# Fitting a helical minibinder to a DUF1579 protein

The target is a DUF1579 domain-containing protein from Pseudomonadota: MFDATVTDEHRWLAQLAGDWIIDDPDGTMEHPSPPWREHVDMVGEFWIAGVSTGEMPGGGAAETRITLGFDPARGRFVGSFIGSMMTYLWIYDGELDAGGTTLTLNADGPDLTDPSRMRHYRDVITIVSADERRFEGFFEADDGSWQRMMSLRYRRA

The starting binder has 63 residues: MKKFKVDVLKLLKSANSLDLFILVVYMLNQGVNFENPTDEDLEKLKEFLREHGYEPFIEYVKR

This is the structural model for those sequences.
Amino acid sequence: MFDATVTDEHRWLAQLAGDWIIDDPDGTMEHPSPPWREHVDMVGEFWIAGVSTGEMPGGGAAETRITLGFDPARGRFVGSFIGSMMTYLWIYDGELDAGGTTLTLNADGPDLTDPSRMRHYRDVITIVSADERRFEGFFEADDGSWQRMMSLRYRRA
Amino acid sequence: MKKFKVDVLKLLKSANSLDLFILVVYMLNQGVNFENPTDEDLEKLKEFLREHGYEPFIEYVKR
């Protein structure tokens, strides 16, 4: 039997819907490129689908797509991520913190220095306010520690 | 000739830049080996870092 009941986790994902401007306020580079933008739609009441657009370094259009949902039978967030600059399909499995502000999305993918090897990653989404959220990317280092490699601010457009 | 590798994880942690992350992912998908980059790949990365005022903080690790 399919479970068609909208859960609090589905409603949490609905907070991601809308139009967003993406920047890297914690970045250390002096001349950042123009910000990326994301549009997020609900797909029914259970899913979000986001499309982000920007420019590749060196020119040319680029885009990414994220799909997120929640599987009540498993009690886990699920989803996928693709980008026009890569051929790897990222598959998410995640959980929300007890406070209901931070979603941690686990994924396995190619190591950024040796792509013949797989590594554990976390993409973390934090709701800061109705008009602001954070996106942080982490990898698990060889010593078991989690190292942040990206921190982005999403501001409602 | 000495070989260099790019400590791409150190770069990403230090820069915290979406554009640099996208460039790294793109280069990886094009077959770049940051453990043994070609001269062309290294210059592409250096040019990007230089353009964004970041070159002086990036070290290339000798193998």
């Amino acid at each position: 039997m399919f479970d068609a009941t909208v859960t609090d986790e589905h409603r949490w994902l609905a907070q991601l819907a809308g139009d967003w401007i993406i920047d890297d306020p914690d970045g250390t580079m002096e001349h950042p490129s123009p910000p990326w933008r994301e549009h997020v739609d609900m797909v029914g009441e259970f899913w979000i689908a986001g499309v982000s657009t920007g420019e590749m370094p060196g020119g040319g259009a680029a885009e990414t797509r994220i799909t997120l949902g929640f599987d009540p039978a498993r009690g886990r967030f699920v989803g996928s991520f693709i980008g026009s600059m890569m051929t790897y399909l990222w598959i998410y499995d995640g959980e929300l913190d007890a406070g209901g502000t931070t979603l941690t999305l686990n994924a396995d993918g190619p190591d950024l220095t040796d792509p013949s090897r797989m590594r554990h990653y976390r993409d973390v989404i934090t709701i800061v306010s109705a008009d602001e959220r954070r996106f942080e990317g982490f990898f698990e280092a060889d010593d078991g520690s989690w190292q942040r490699m990206m921190s982005l601010r999403y501001r409602r457009a | 000739m000495k070989k260099f590798k790019v400590d791409v994880l150190k770069l990403l942690k230090s820069a915290n830049s979406l554009d640099l992350f996208i460039l790294v992912v793109y280069m990886l998908n094009q077959g770049v080996n940051f453990e043994n980059p070609t001269d062309e790949d290294l210059e592409k990365l250096k040019e990007f870092l230089r353009e964004h005022g970041y070159e002086p903080f990036i070290e290339y690790v000798k193998r």

The site combines a hydrophobic patch, including the target's Trp36, Met56, Met85, Met149, Met150 and Leu152, with surrounding loops. Binder helix 2 lies across this patch, helix 1 reaches target Leu112 and Phe139, and helices 3 and 4 meet the target loop around Met29. All structures and binding changes here come from a model's predictions, not from observation.

Each variant is compared with the parent, meaning the best design up to that point.

## The target loop from Asp24 to Ser33

The first variant changes binder Ser17 to Ala and Asp19 to Phe. Ser17 rests against target Met29, while Asp19 hydrogen-bonds to both the side chain and backbone of target Ser33. Predicted binding is far weaker, and the model cannot place the binder reliably. Neither new side chain can hydrogen-bond, so lost polar contacts are a plausible cause, though the two effects cannot be separated.

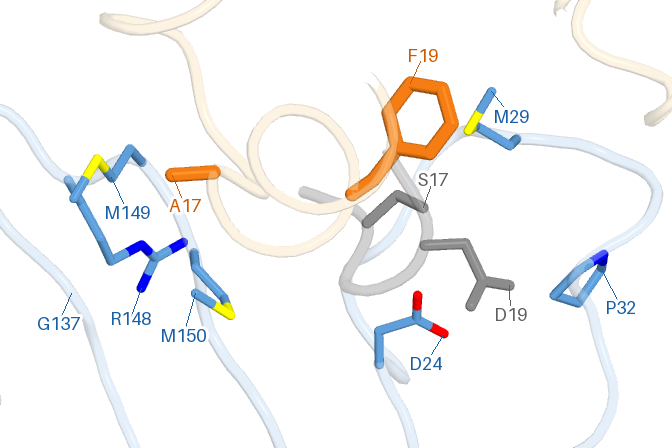
Ser17 to Ala and Asp19 to Phe, overlaid on the parent's pose near target Asp24, Met29 and Pro32, with old side chains gray, new ones orange and target residues blue. In every panel, a dashed line is a polar contact in that particular model; only those that persist from model to model count as bonds in the text.

Next, binder Lys13 becomes Val and His52 becomes Phe. The lysine hydrogen-bonds to target Gln147; the histidine lies against target Met29 and His31 and bonds to that loop's backbone. The pair is predicted to improve binding, and this variant becomes the parent. Val13 now meets target Phe139, and Phe52 meets target Pro32. Nonpolar packing may be worth more here than the hydrogen bonds given up, but neither mutation can be credited alone.

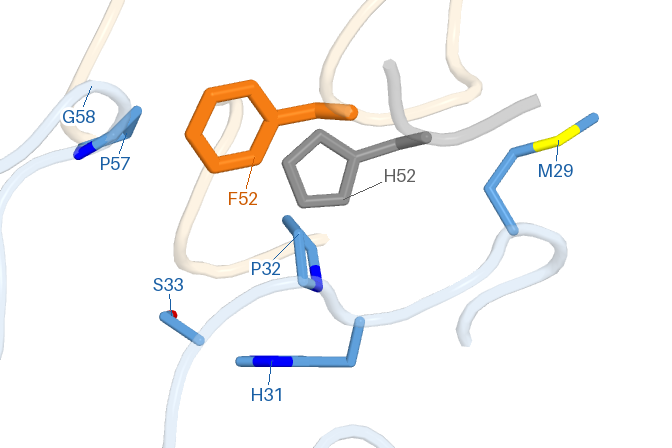
His52 to Phe beside target Met29, His31, Pro32 and Pro57.

## The hydrophobic patch and its borders

Binder Ile22, which nestles among target Trp36, Met56, Pro57 and Met85, now becomes Ala, together with Tyr54 to Leu at a position touching target Met29. Predicted binding is weaker, so the parent stays. Ala22 reaches only Met56, while Leu54 still touches Met29. Both side chains shrink, but the contacts do not establish which change is responsible.

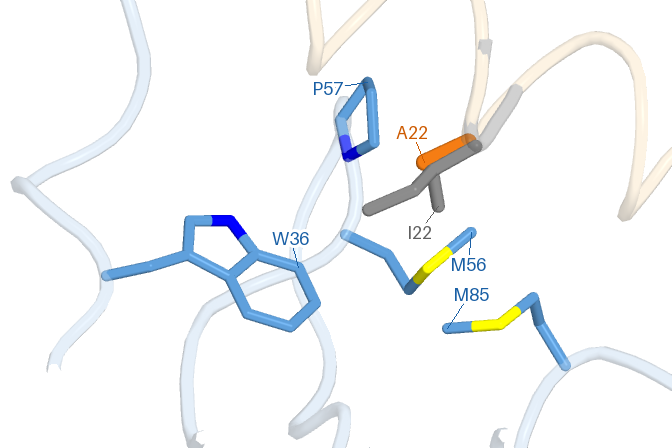
Ile22 to Ala amid target Trp36, Met56, Pro57 and Met85.

Another variant combines binder Leu9 to Lys with Asp19 to Gln. Leu9 sits against target Leu112 and Phe139; in this parent, Asp19 only grazes target Pro32, Ser33 and Pro57. These mutations are predicted to impair binding severely, leaving no dependable pose. A charge between nonpolar residues is probably costly, and the longer side chain at 19 may also fit poorly.

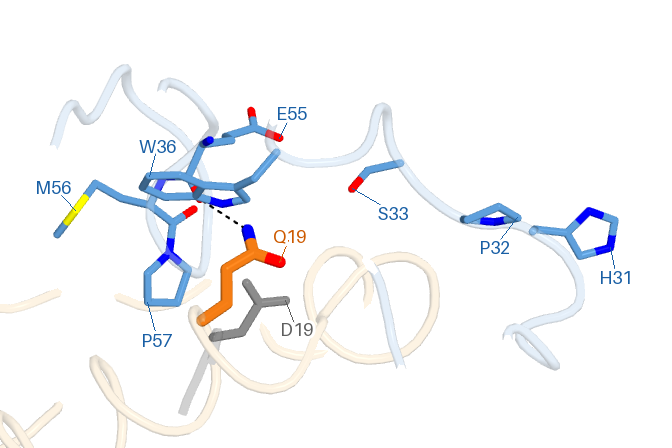
Asp19 to Gln near target His31, Pro32, Ser33 and Pro57.

Binder Val8 to Gln and Glu35 to Ile both involve target Thr113, which the valine touches firmly and the glutamate lightly. Predicted binding falls sharply, and the binder's placement becomes uncertain. Glutamine may disturb the nonpolar face of helix 1, or branched isoleucine may strain the binder loop. With no trustworthy pose, both ideas are conjecture.

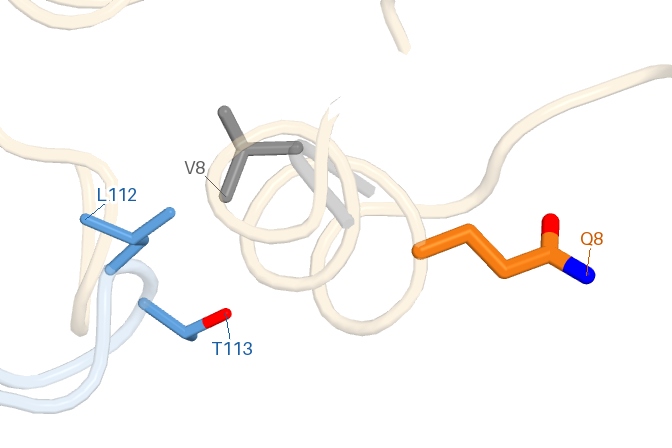
Val8 to Gln, superimposed on the parent's pose beside target Leu112 and Thr113.

The following variant changes binder Leu18 to Ile and Pro56 to Ser. Leu18 fits against target Trp36, Met150 and Leu152, whereas Pro56 has no lasting partner on the target. The pair is predicted to diminish binding and is dropped. Ile18 loses Met150, although Ser56 gains a hydrogen bond to target Glu30. Leucine and isoleucine branch at different carbons, so the pocket may be sensitive to shape; removing proline could also loosen helix 4.

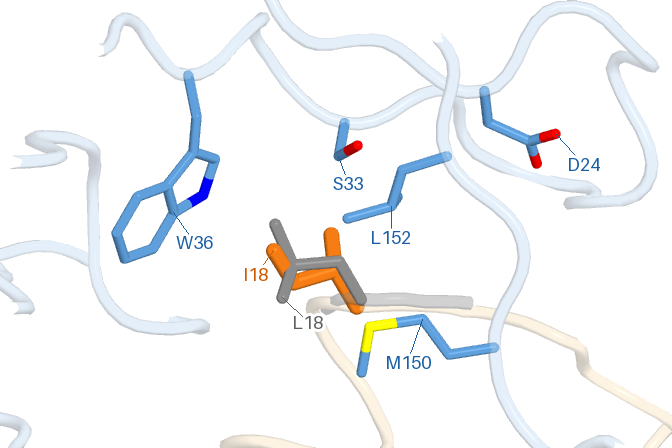
Leu18 to Ile with target Trp36, Met150 and Leu152.

Binder Val24, which just brushes target Leu112, is changed to Ile on its own. Predicted binding is essentially unchanged, and the parent is retained. Ile24 makes no persistent contact with the target, suggesting that an added carbon at this peripheral position has nothing to fill.

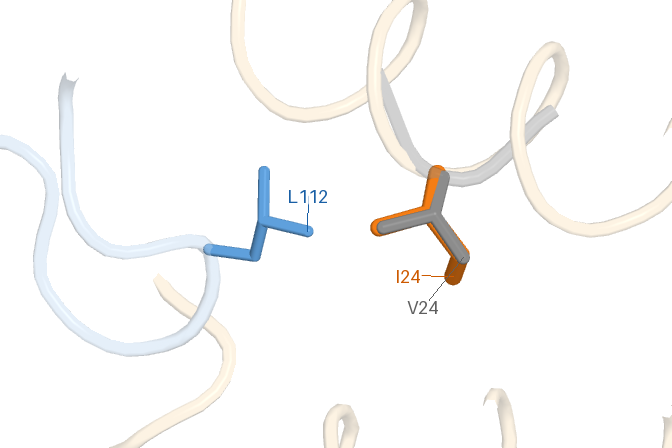
Val24 to Ile near target Leu112.

Binder Ser17 to Phe comes with Glu51 to Asp. The serine makes glancing contact with target Asp24 and Met149, and the glutamate has no regular contact with the target. The variant is predicted to impair binding greatly and yields no convincing pose. Position 17 lies in the short turn before helix 2, which may depend on serine's small, polar side chain. Aspartate, less comfortable in helices than glutamate, could contribute too.

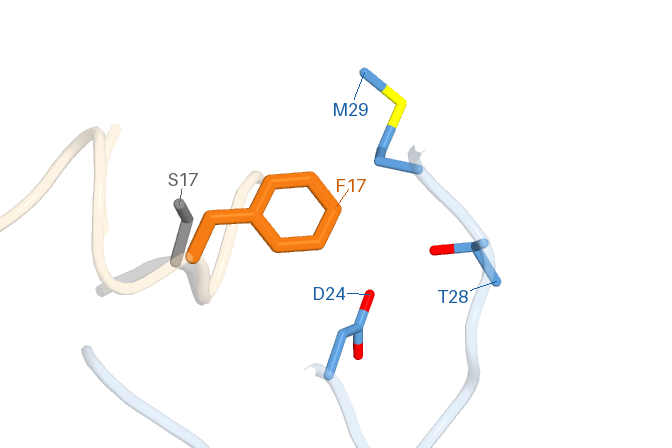
Ser17 to Phe beside target Asp24, Thr28 and Met29.

Binder Ile22 to Ala returns, this time with Ser14 to Asn. Ile22 has the same hydrophobic partners as before, and Ser14 skims target Thr28. Predicted binding is about level with the parent, which stays in place. Ala22 keeps only Trp36 and Asn14 finds no steady partner, while binder Leu18 gains contact with the target's own Ile22. Such rearrangement may offset the lost packing. The result also hints that Tyr54 to Leu contributed to the earlier decline: a residue with many contacts need not be indispensable.

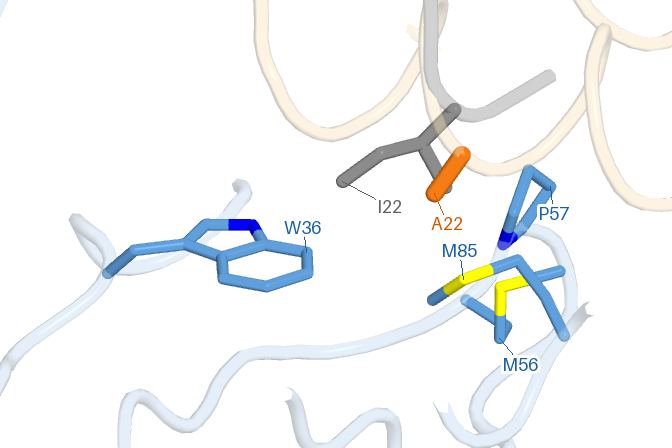
Ile22 to Ala, shown with target Trp36, Met56, Pro57 and Met85.

Binder Leu23 lies against target Pro57, and the next variant replaces it with Phe. This single mutation is predicted to boost binding and is carried forward. Phe23 keeps the same partner, probably offering a broader surface, since aromatic rings stack well on proline. Binder Asp19 also settles against Pro57, and binder Asn33 gains a hydrogen bond to target Asp114.

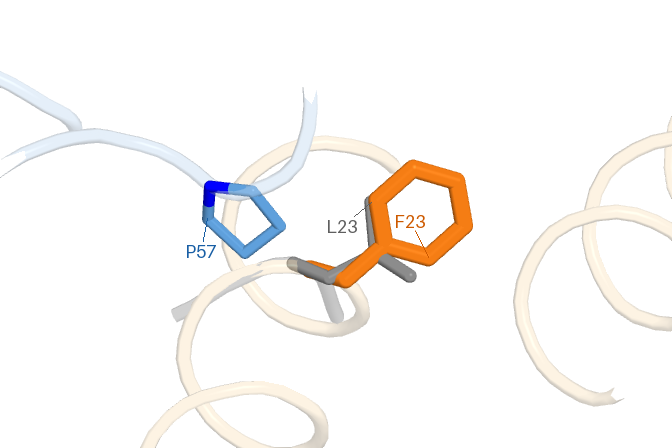
Leu23 to Phe next to target Pro57.

## Around target Leu112 and Met85

Binder Leu12 to Gly is paired with Ser17 to Pro. Leu12 contacts target Leu112, while Ser17 lightly touches target Asp24, Met29 and Met149. Predicted binding is much weaker, with no well-defined complex. Glycine removes a hydrophobic side chain and tends to destabilize helices, and proline restricts the turn while removing serine's hydroxyl. Either could be enough.

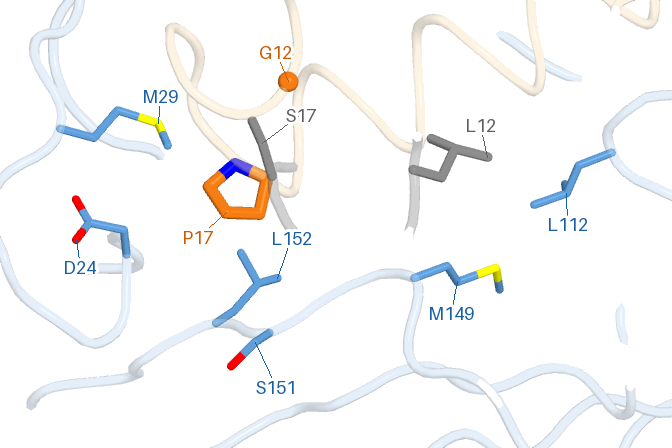
Leu12 to Gly and Ser17 to Pro near target Asp24, Met29, Leu112 and Met149.

In the binder loop after helix 2, Asn33 becomes Ser and Phe34 becomes Tyr. Asn33 hydrogen-bonds to target Asp114; Phe34 leans on target Thr113 and pairs with it backbone to backbone. Together they are predicted to diminish binding sharply. Ser33 has no stable contact, Tyr34 only grazes target Leu112 and Thr113, and binder Leu12 loses Leu112. These modest-looking substitutions seem to loosen a whole flank of the interface.

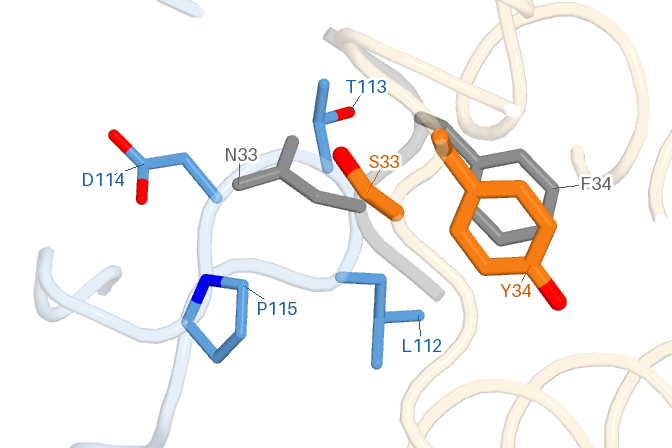
Asn33 to Ser and Phe34 to Tyr along target Leu112, Thr113, Asp114 and Pro115.

Binder Asn29, in light contact with target Met85 and Thr87, is then shortened to Ser. Predicted binding is weaker, and Asn29 is kept. Ser29 actually forms a hydrogen bond to the backbone of Met85, so the contacts do not explain the decline. A new hydrogen bond need not be a net gain.

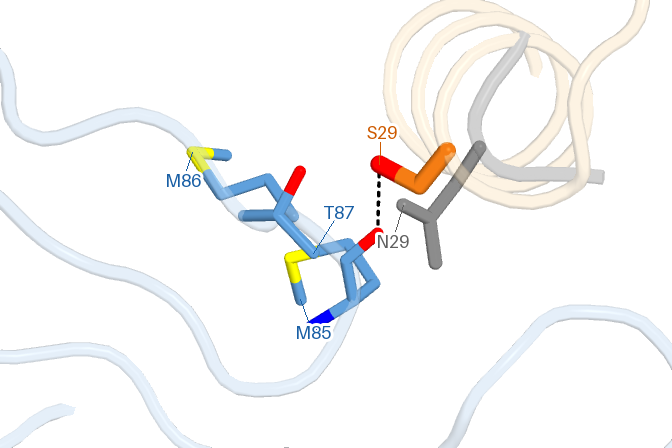
Asn29 to Ser beside target Met85, Met86 and Thr87.

## The binder's turn and the start of helix 2

Binder Asn16 to Gln is combined with Glu35 to Ser. Asn16 hydrogen-bonds to target Arg148 and the backbone of target Met150, and Glu35 forms a salt bridge with target Arg117. Predicted binding is stronger, making this the new parent. Gln16 lies against target Asp26, Arg148 and Met149, bonds to both the side chain and backbone of Arg148, and pairs its own backbone with that of target Gly27. Ser35 gives up the salt bridge but makes a backbone hydrogen bond with target Thr113. Glutamine's extra reach may help it span the target's loop and strand, although the credit belongs to the pair.

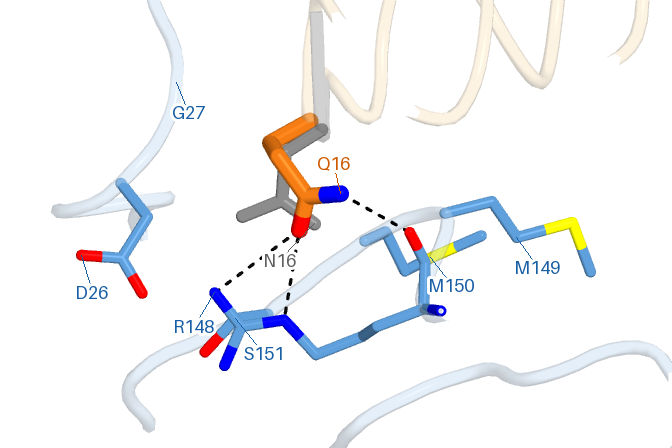
Asn16 to Gln among target Asp26, Gly27, Arg148 and Met149.

Binder Ala15, whose backbone hydrogen-bonds to target Thr28, is changed to Pro. This is predicted to impair binding drastically, and no reliable pose remains. Proline lacks a backbone amide hydrogen and fits badly at the end of a helix, so it likely disrupts the geometry that pairs with Thr28.

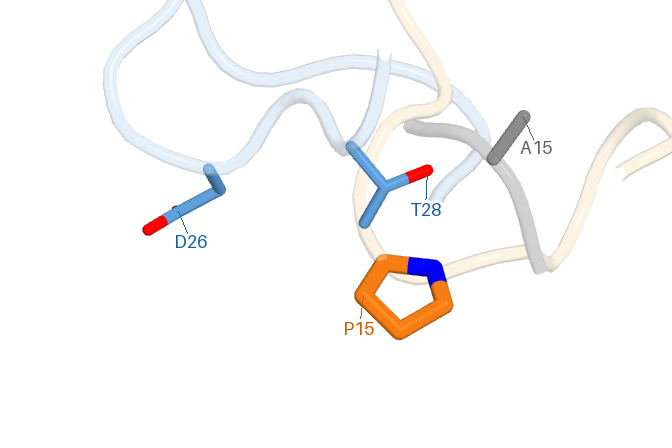
Ala15 to Pro, laid over the parent's pose near target Asp26 and Thr28.

Binder Leu9 to Asn accompanies Asp19 to Glu. Leu9 touches target Leu112 and Phe139, while Asp19 lies against target Met29 and Pro57 and hydrogen-bonds to target Ser33. Predicted binding is weaker, and the parent stands. Asn9 retains only Phe139. Glu19 trades Ser33 for target His31 and comes close to the like charge of target Asp24. Reduced hydrophobic packing and charge repulsion are both reasonable explanations.

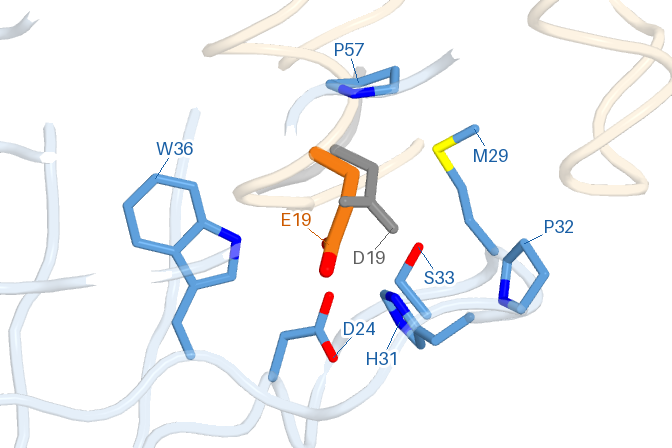
Asp19 to Glu near target Asp24, His31 and Ser33.

## What the target wants

The best design carries Lys13 to Val, Asn16 to Gln, Leu23 to Phe, Glu35 to Ser and His52 to Phe. Its predicted binding is far stronger than that of the starting binder, and its interface is modelled with confidence.

Its sequence is: MKKFKVDVLKLLVSAQSLDLFIFVVYMLNQGVNFSNPTDEDLEKLKEFLREFGYEPFIEYVKR

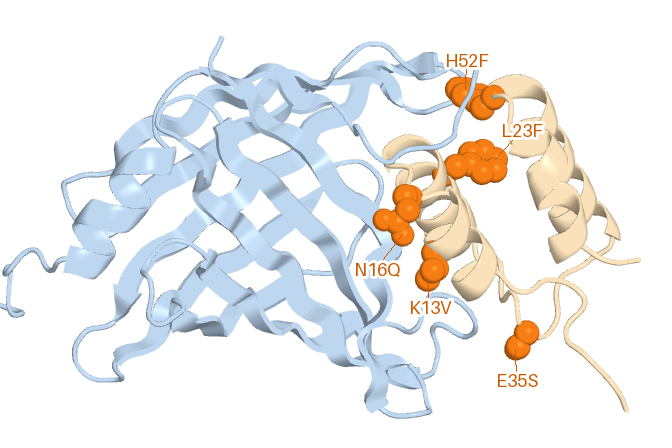
The final complex, with the target pale blue, the binder pale orange and side chains that differ from the start as orange spheres.

The predictions favor a broad nonpolar face. Binder Leu18, Phe21 and Ile22 cover the patch around target Trp36 and Met150, although Ile22 can give way to Ala in one context. Leu9, Val13 and Leu28 on the binder cover target Phe139 and Leu112. Near target Pro57 the model prefers aromatic rings, most clearly at binder position 23, where the mutation is tested alone, and probably at 52.

At the edges, the predictions favor precisely placed polar groups: binder Gln16 toward target Arg148, the short acid Asp19 toward target Ser33, and Asn33 toward target Asp114, with Asn kept at binder position 29. Backbone pairing recurs, joining binder Ala15 to target Thr28, and binder Phe34 and Ser35 to target Thr113.

The predictions argue against proline at binder position 15, polar residues at 9, glycine at 12, and replacing Ser17, Asp19 or the Asn33 and Phe34 pair. Apart from the proline, these warnings come from paired mutations, so the blame at any one position remains uncertain.